The target is a bacterial PEP-utilising enzyme mobile domain-containing protein.

Target sequence: MGKFFGAPPPPSDEPGVLRGAAGSAGSVRGVARVVRSLADAQRLQPGEILVTETTAPAWTPLFASAAAVVTDTGGVLSHCAVVAREYMIPAVVGTAMATAVIPDGATIEVDGAAGVVRILAD

Starting minibinder sequence: DRSERFREFLDEALELIDRARSLEELIAIVYQALYHVRKLDPEEKREFRRILEEEYKPELRRRFRRAGRRLRSKRVERIMRFFFKIARRILQ

The predicted pose of the binder on its target:
Amino acid sequence: MGKFFGAPPPPSDEPGVLRGAAGSAGSVRGVARVVRSLADAQRLQPGEILVTETTAPAWTPLFASAAAVVTDTGGVLSHCAVVAREYMIPAVVGTAMATAVIPDGATIEVDGAAGVVRILAD
Amino acid sequence: DRSERFREFLDEALELIDRARSLEELIAIVYQALYHVRKLDPEEKREFRRILEEEYKPELRRRFRRAGRRLRSKRVERIMRFFFKIARRILQ
């Protein structure tokens, strides 16, 4: 243990891959919009993938525009997972570090059934 | 001193890279480092970028490459490049 580094996130042996819970099935490739607050959420353009720490009821209108949702927190019964299934868009939840690792504007692939997010080259 | 804290952080990262016994441990170090860098405010990011690029980048590259030889894995080079690619985007 050190001053700045602690317990590792869930295991991965490939850089740019994040694992979480299967929130809502489906697979999509798109541009990640990393959103940190509701005020920031207006940057999400239709068809982009919403990447955020958590969601709450006030965020629900964004799911109509999002191609997929990825969250740091939550499980298969979280607000994000429930709403994503209702809107029939892919979701991976509980990745722990998606907002830290995924660059805003990067192309990513979301596999909601597998619970996997992959940062694509370029 | 803020700059001294950044150097302590990078020194810890260097030590952990040398001690890593798997690709998973290296990726965990990288993800945690990116987590801390992402939280910096714009002035802190400018200072951290300067220290990283001017003082630590060559040694970080050497430590990653030594880890690649120790672990017998070419994937370590990809982990290193991923770190610098993402850190550069965050620190712009």
């Amino acid at each position: 243990m050190g001053k700045f580094f602690g317990a590792p996130p869930p295991p991965s042996d490939e850089p740019g891959v994040l694992r979480g819970a299967a929130g809502s099935a489906g697979s999509v490739r798109g541009v990640a919009r990393v959103v940190r607050s509701l005020a920031d959420a207006q940057r999400l353009q239709p068809g982009e993938i919403l990447v955020t720490e958590t969601t709450a009821p006030a965020w629900t209108p964004l799911f109509a525009s999002a191609a997929a949702v990825v969250t740091d927190t939550g499980g298969v019964l979280s607000h994000c997972a429930v709403v994503a299934r209702e809107y029939m868009i892919p979701a991976v939840v509980g990745t722990a570090m998606a907002t830290a690792v995924i660059p805003d504007g990067a192309t990513i692939e979301v596999d909601g059934a597998a619970g996997v997010v992959r940062i694509l080259a370029d | 001193d803020r700059s001294e804290r950044f150097r302590e952080f990078l020194d810890e990262a260097l030590e952990l890279i040398d001690r890593a016994r798997s690709l998973e441990e290296l990726i965990a170090i990288v993800y945690q480092a990116l987590y801390h860098v992402r939280k910096l405010d714009p002035e802190e990011k400018r200072e951290f970028r300067r220290i990283l690029e001017e003082e630590y980048k060559p040694e970080l590259r050497r430590r990653f490459r030594r880890a690649g030889r120790r672990l017998r894995s070419k994937r370590v080079e990809r982990i290193m490049r991923f770190f610098f690619k993402i850190a550069r985007r965050i620190l712009q």

All structures and binding outcomes described here come from computational prediction, and none has been measured experimentally.

The variant carrying His36→Val and Arg38→Ala is predicted to bind less strongly than the starting design. Both positions lie on the binder's helix 2, where His36 hydrogen-bonds to the backbone of target Phe4, and Arg38 to that of target Thr99, Ala100 and Ile102. The variant cannot be placed reliably on the target. Neither new side chain can form hydrogen bonds, which probably outweighs any relief from removing the positive charge beside target Arg36.

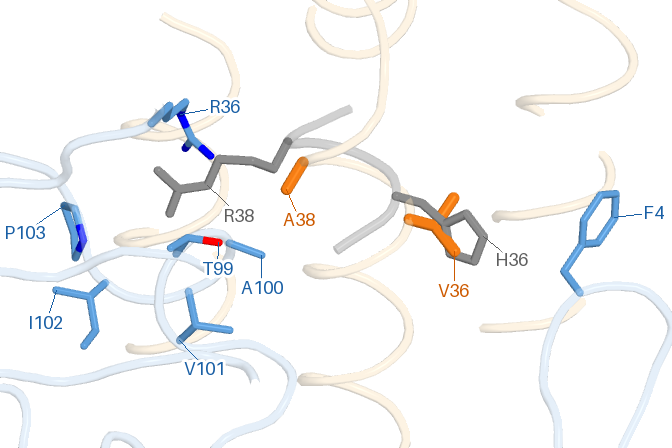
Arg38→Ala and His36→Val near target Phe4, Arg36 and Thr99 to Pro103, with old side chains gray, new ones orange and target residues blue. These views use one predicted model apiece and draw its polar contacts as dashes; only those that persist from model to model count as bonds in the text.

The short version for Tyr35→Phe with Phe82→Trp is that binding is likely worse. Tyr35, on helix 2, rests against target Met97 and Ala100, while Phe82, on helix 4, fits among target Pro15, Gly16, Val101 and Ile119. The variant's position is uncertain. Tryptophan may be too bulky for that site, although the lost tyrosine hydroxyl could also matter.

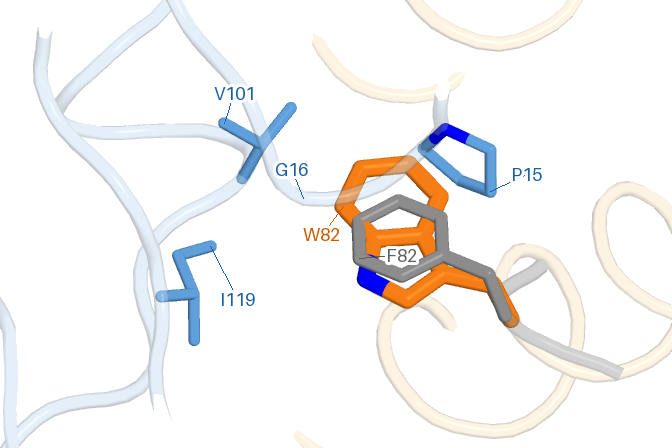
Phe82→Trp with target Pro15, Gly16, Val101 and Ile119.

For this binder, Phe9→Ile with Tyr31→Arg is expected to hinder binding. Phe9, on helix 1, lies against target Phe4 and Phe5. Tyr31, on helix 2, contacts target Pro9 and Val101 and hydrogen-bonds to the backbone of Gly16 and Val17. No dependable pose emerges, but a flexible, charged arginine is plausibly a poor substitute for a ring that combines nonpolar packing with a well-placed hydroxyl.

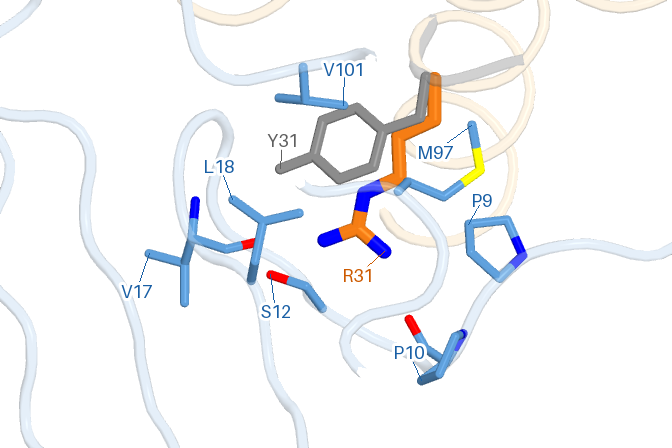
Tyr31→Arg, laid onto the earlier design's pose, with target Pro9, Val17, Leu18 and Val101.

From what the model says, Phe9→Met with Ile79→Thr likely enhances binding. Met9 keeps the contacts with target Phe4 and Phe5, and Thr79, on helix 4, still touches target Pro15. Elsewhere, binder Leu23, Tyr31 and His36 gain packing against target Asp13, Leu18 and Phe4, respectively. Binder Glu12 loses its packing on target Lys3, and binder Arg75 its salt bridge to target Asp13. Flexible methionine or smaller threonine may let the helices settle better, though their effects cannot be separated. Both are carried forward in the best design so far.

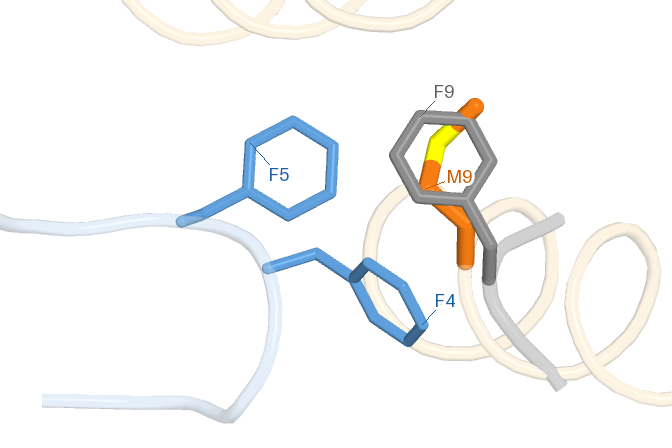
Phe9→Met with target Phe4 and Phe5.

It seems from the prediction that the variant with Ala13→Met and Leu34→Phe binds less strongly than the best design so far. Ala13, on helix 1, sits against target Phe5, whereas Leu34, on helix 2, only grazes target Ala100. The model finds no convincing arrangement. Both replacements add bulk, which could crowd target Phe5 or disturb the packing of the binder's own helices.

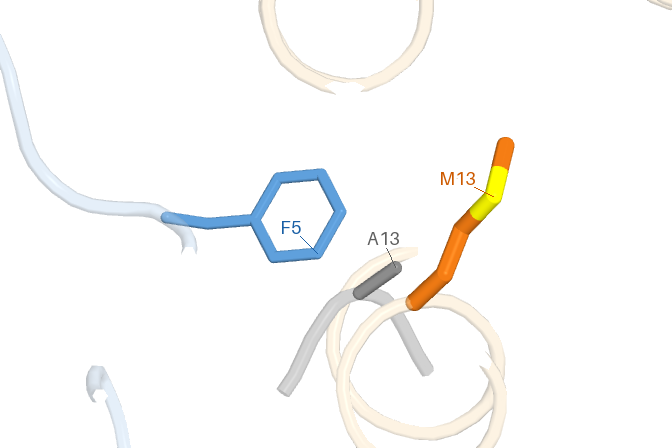
Ala13→Met with target Phe5.

For Phe82→Tyr with Lys85→Asp, the prediction in short is much worse binding. On helix 4, Phe82 occupies the largely nonpolar site around target Val101 and Ile119, and Lys85 just reaches target Asp122. With no trustworthy pose, the causes can only be inferred: tyrosine may bury a hydroxyl without a partner, and aspartate may repel target Asp122.

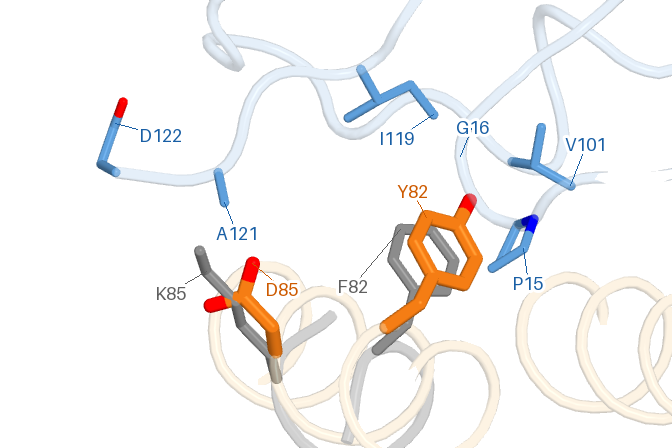
Phe82→Tyr and Lys85→Asp with target Pro15, Gly16, Val101, Ile119 and Asp122.

Ile29→Val with Ala33→Glu is predicted to hinder this binder's hold on the target. The original residues, a turn apart on helix 2, both touch target Phe5. The variant's binding mode is unresolved. Valine only trims a methyl group, so the likelier difficulty is glutamate, which brings size and charge to a spot beside a hydrophobic ring.

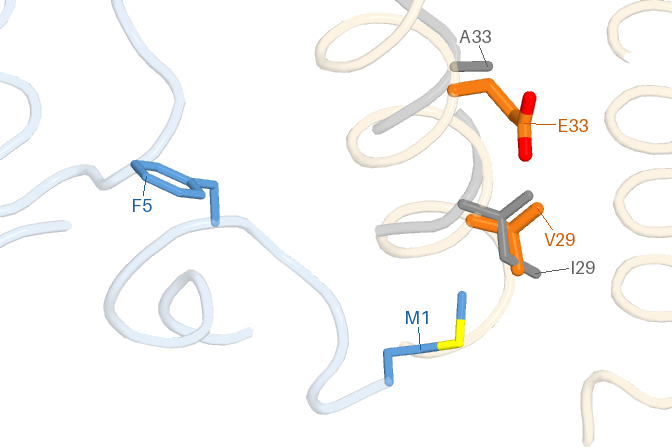
Ile29→Val and Ala33→Glu with target Met1 and Phe5.

According to the model, Ala13→Val with Ile27→Leu likely diminishes binding greatly. Binder Ala13 borders target Phe5, and Ile27, on helix 2, lies along the target loop from Ser12 to Pro15. Although both mutations remain hydrophobic, the variant has no reliable placement. Shape may matter here, since valine is larger than alanine and less suited to a helix, while leucine branches at a different point from isoleucine.

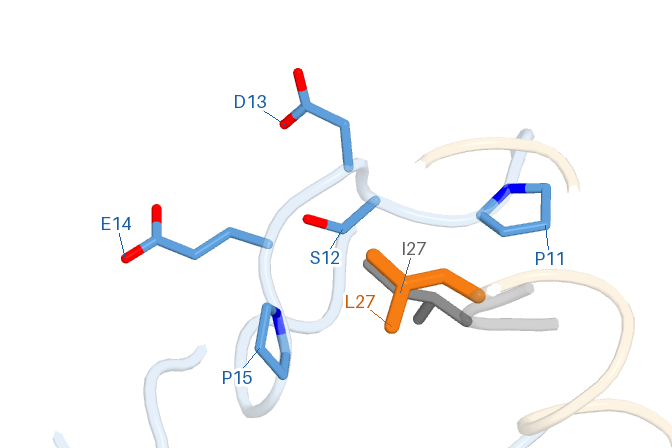
Ile27→Leu with the target loop from Pro11 to Pro15.

The variant with Glu12→Asp and Tyr31→Met appears, in the model, to bind far less strongly than the best design so far. Glu12, on helix 1, hydrogen-bonds to the backbone of target Lys3, Phe4 and Phe5. Binder Tyr31 does the same with target Gly16 and Val17, while touching Leu18 and Val101. No clear pose remains. Aspartate keeps the charge but may fall short of the backbone, and methionine lacks both the ring and the hydroxyl of tyrosine.

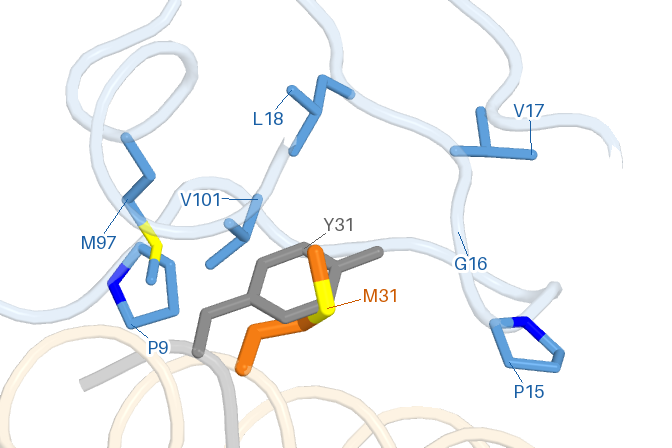
Tyr31→Met with target Pro9, Gly16, Val17, Leu18 and Val101.

In brief, Leu23→Asp with Arg61→Ile is expected to make binding much worse. Leu23, on helix 2, touches target Asp13, while Arg61, on helix 3, has no lasting contact with the target. The modelled complex is too uncertain to interpret. Aspartate could repel target Asp13, which already has binder Glu24 nearby, and any effect of Ile61 would presumably act through the binder's fold.

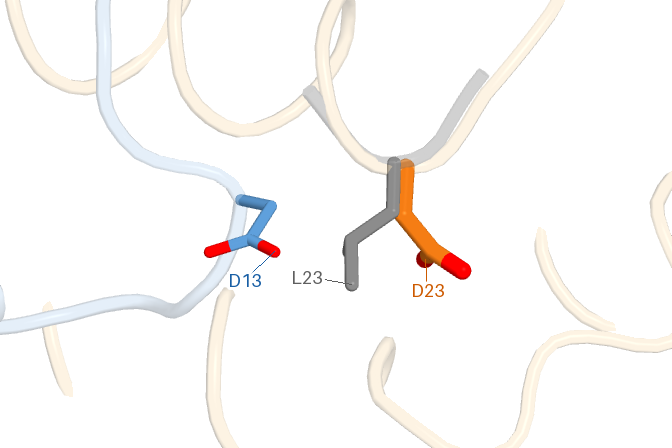
Leu23→Asp with target Asp13.

For this binder, Met9→Ser with Arg38→Tyr strongly hinders predicted binding. Binder Met9 covers target Phe4 and Phe5, and binder Arg38 hydrogen-bonds to the backbone of target Ala100 and Ile102. The variant is not docked with any certainty. Serine offers the rings little nonpolar surface, and tyrosine probably cannot reproduce the spread of hydrogen-bond donors on arginine.

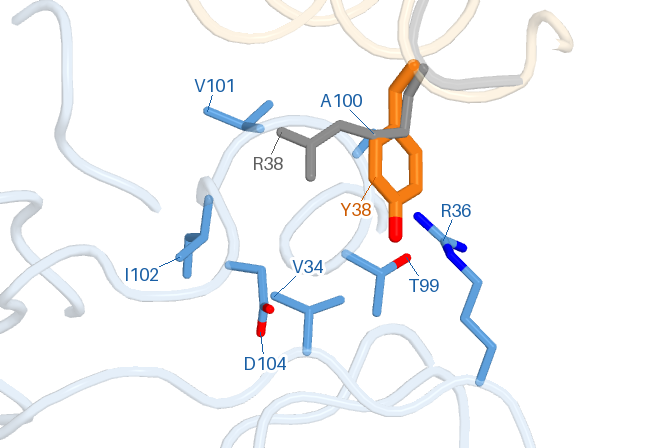
Arg38→Tyr, laid onto the earlier design's pose, with target Arg36, Thr99, Ala100 and Ile102.

The model suggests that Met9→Glu with Arg38→Tyr sharply diminishes binding. The same contacts are at stake, and again no credible pose results. Glutamate restores length at binder position 9 but would put a charge against target Phe4 and Phe5. The shared Tyr38 could explain both this result and the previous one, although each variant also makes position 9 polar.

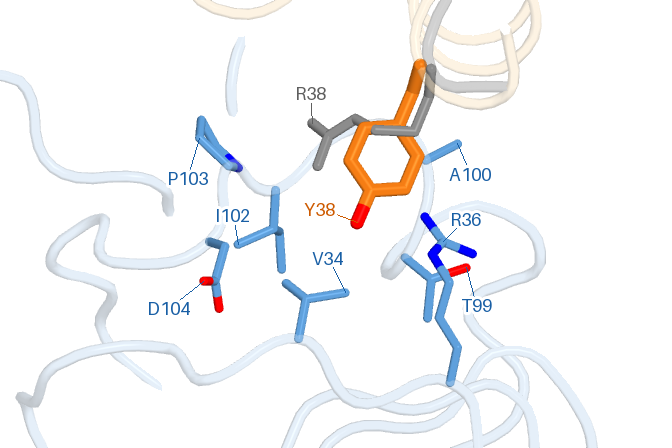
Arg38→Tyr, superimposed on the earlier design's pose, with target Arg36, Ala100, Ile102 and Pro103.

It seems that the variant combining Tyr31→Arg and His36→Ala has far weaker predicted binding than the best design so far. These helix 2 positions hold separate stretches of target backbone, Tyr31 at Gly16 and Val17, and His36 at Phe4, against which it also packs. The variant's placement is doubtful. As with the earlier replacements at these positions, losing a ring that also forms hydrogen bonds is a plausible cause.

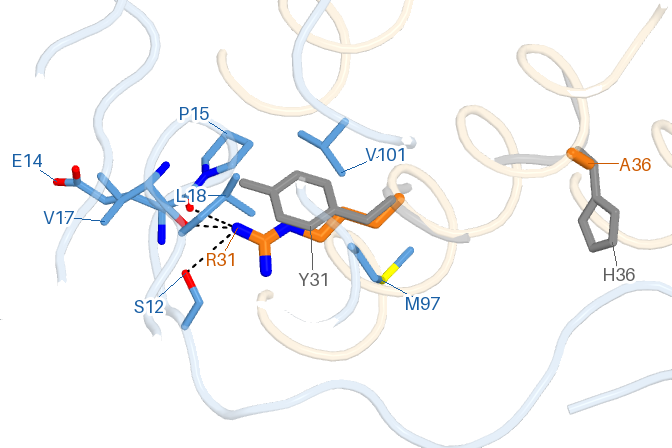
Tyr31→Arg and His36→Ala with target Pro15, Val17, Leu18 and Val101.

The short version for Arg75→Met with Lys85→Met is a likely drop in binding. On helix 4, Met75 trades arginine's hydrogen bond to the backbone of target Asp13 for packing against Glu14 and Pro15. Met85 loses lysine's slight contact with target Asp122, and binder Leu23 no longer touches target Asp13. The new nonpolar contacts apparently do not compensate for removing positive charges near these acidic residues.

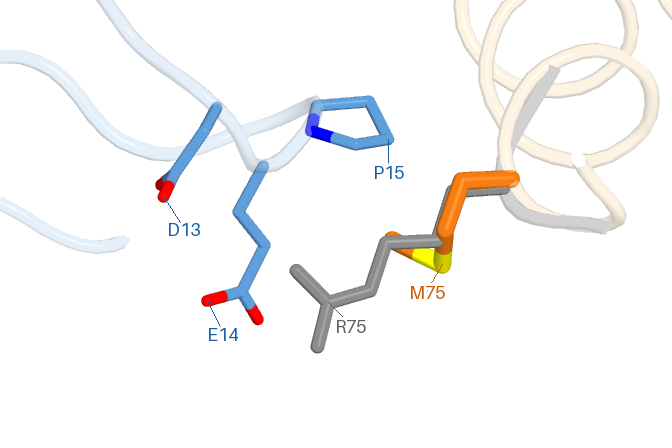
Arg75→Met with target Asp13, Glu14 and Pro15.

Leu16→Asp with Arg75→Gln is computed to hinder binding. Leu16, on helix 1, packs against target Phe5, but aspartate makes no stable contact. Binder Gln75 loses the hydrogen bond to target Asp13 and only brushes Glu14 and Pro15. Binder Glu8 and Met9 also let go of target Phe4, and Glu8 loses a salt bridge to target Lys3. The grip of helix 1 appears to loosen, and a new salt bridge from binder Lys39 to target Glu53 does not offset the losses.

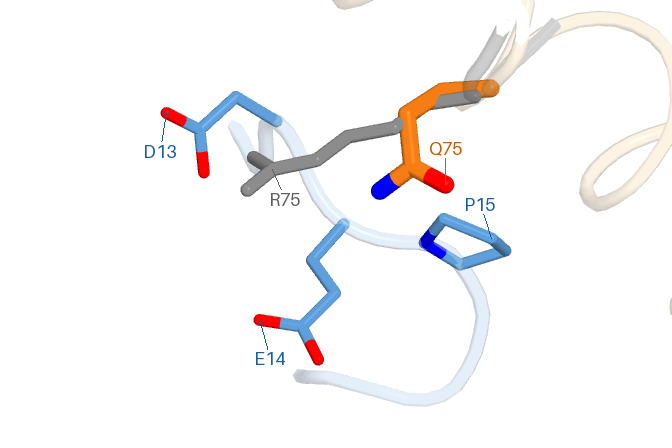
Arg75→Gln with target Asp13, Glu14 and Pro15.

From what the model says, Ile29→Thr with Lys85→Arg likely enhances binding by a large margin. On helix 2, the smaller Thr29 still touches target Phe5. On helix 4, Arg85 forms a salt bridge with target Asp122, which lysine scarcely reached. Binder Glu24, Tyr31 and Gln32 also gain packing against target Pro11, Val17 and Pro9, respectively. Arginine's longer reach and a closer seating of helix 2 may both contribute. Both mutations are carried forward in the best design so far.

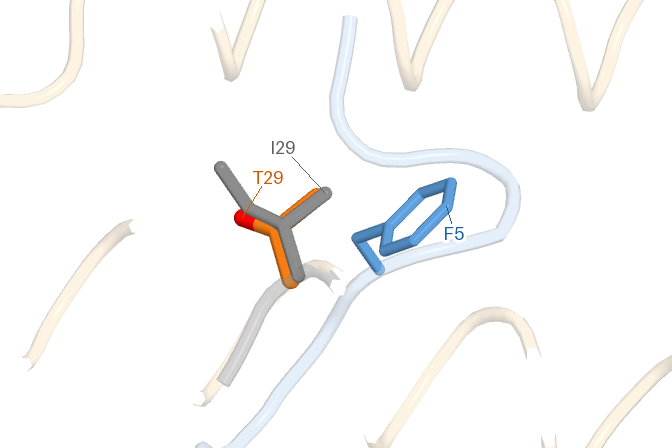
Ile29→Thr with target Phe5.

The variant with Ala13→Met and Thr29→Ile is predicted to bind far less strongly than the best design so far. Both binder positions still contact target Phe5, but the packing just gained against target Pro9, Pro11 and Val17 disappears. Extra bulk around Phe5 may hold helix 2 away from the target. Because Arg85 is retained, it is evidently not enough to preserve those contacts, although the effects of Met13 and Ile29 cannot be told apart.

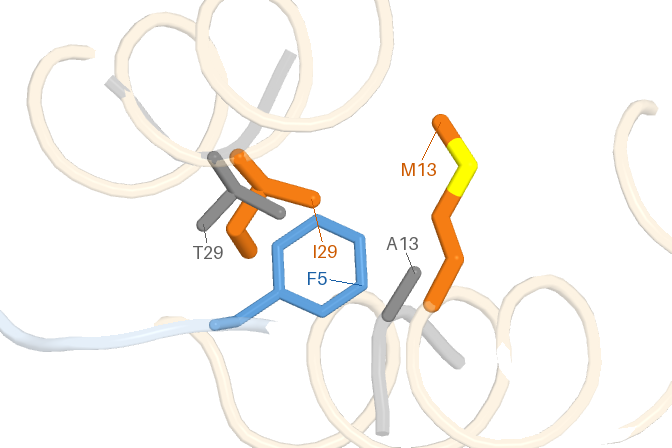
Ala13→Met and Thr29→Ile with target Phe5.

The best design overall carries Phe9→Met, Ile29→Thr, Ile79→Thr and Lys85→Arg. It is predicted to bind far better than the starting design, and its interface is modelled with confidence.

Final sequence: DRSERFREMLDEALELIDRARSLEELIATVYQALYHVRKLDPEEKREFRRILEEEYKPELRRRFRRAGRRLRSKRVERTMRFFFRIARRILQ

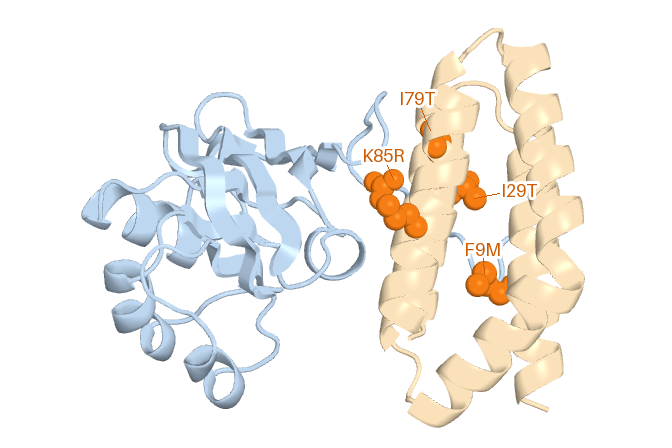
The final complex, with the target pale blue, the binder pale orange and side chains that differ from the start as orange spheres.

The predictions favor a binder that encloses target Phe4 and Phe5 without crowding them, using nonpolar Met9 and Leu16, small Ala13 and Ala33, and compact Thr29. They also favor side chains with the reach and geometry to hydrogen-bond to exposed target backbone: binder Glu12, Gln32 and His36 along target Lys3 to Gly6, Tyr31 at target Gly16 and Val17, and Arg38 at target Ala100 and Ile102. Binder Ile27 and Thr79 lie against target Pro15, Tyr35 against target Met97 and Ala100, and Phe82 is preferred over larger or more polar rings beside target Val101 and Ile119. At the edges, arginines at binder positions 75 and 85 complement target Asp13 and Asp122.

Since mutations were always made in pairs, these preferences are inferred rather than isolated. Taken together, the predictions argue against added bulk or charge around target Phe5, new acidic residues facing target Asp13 or Asp122, and shortening or replacing the side chains that hold the target's backbone.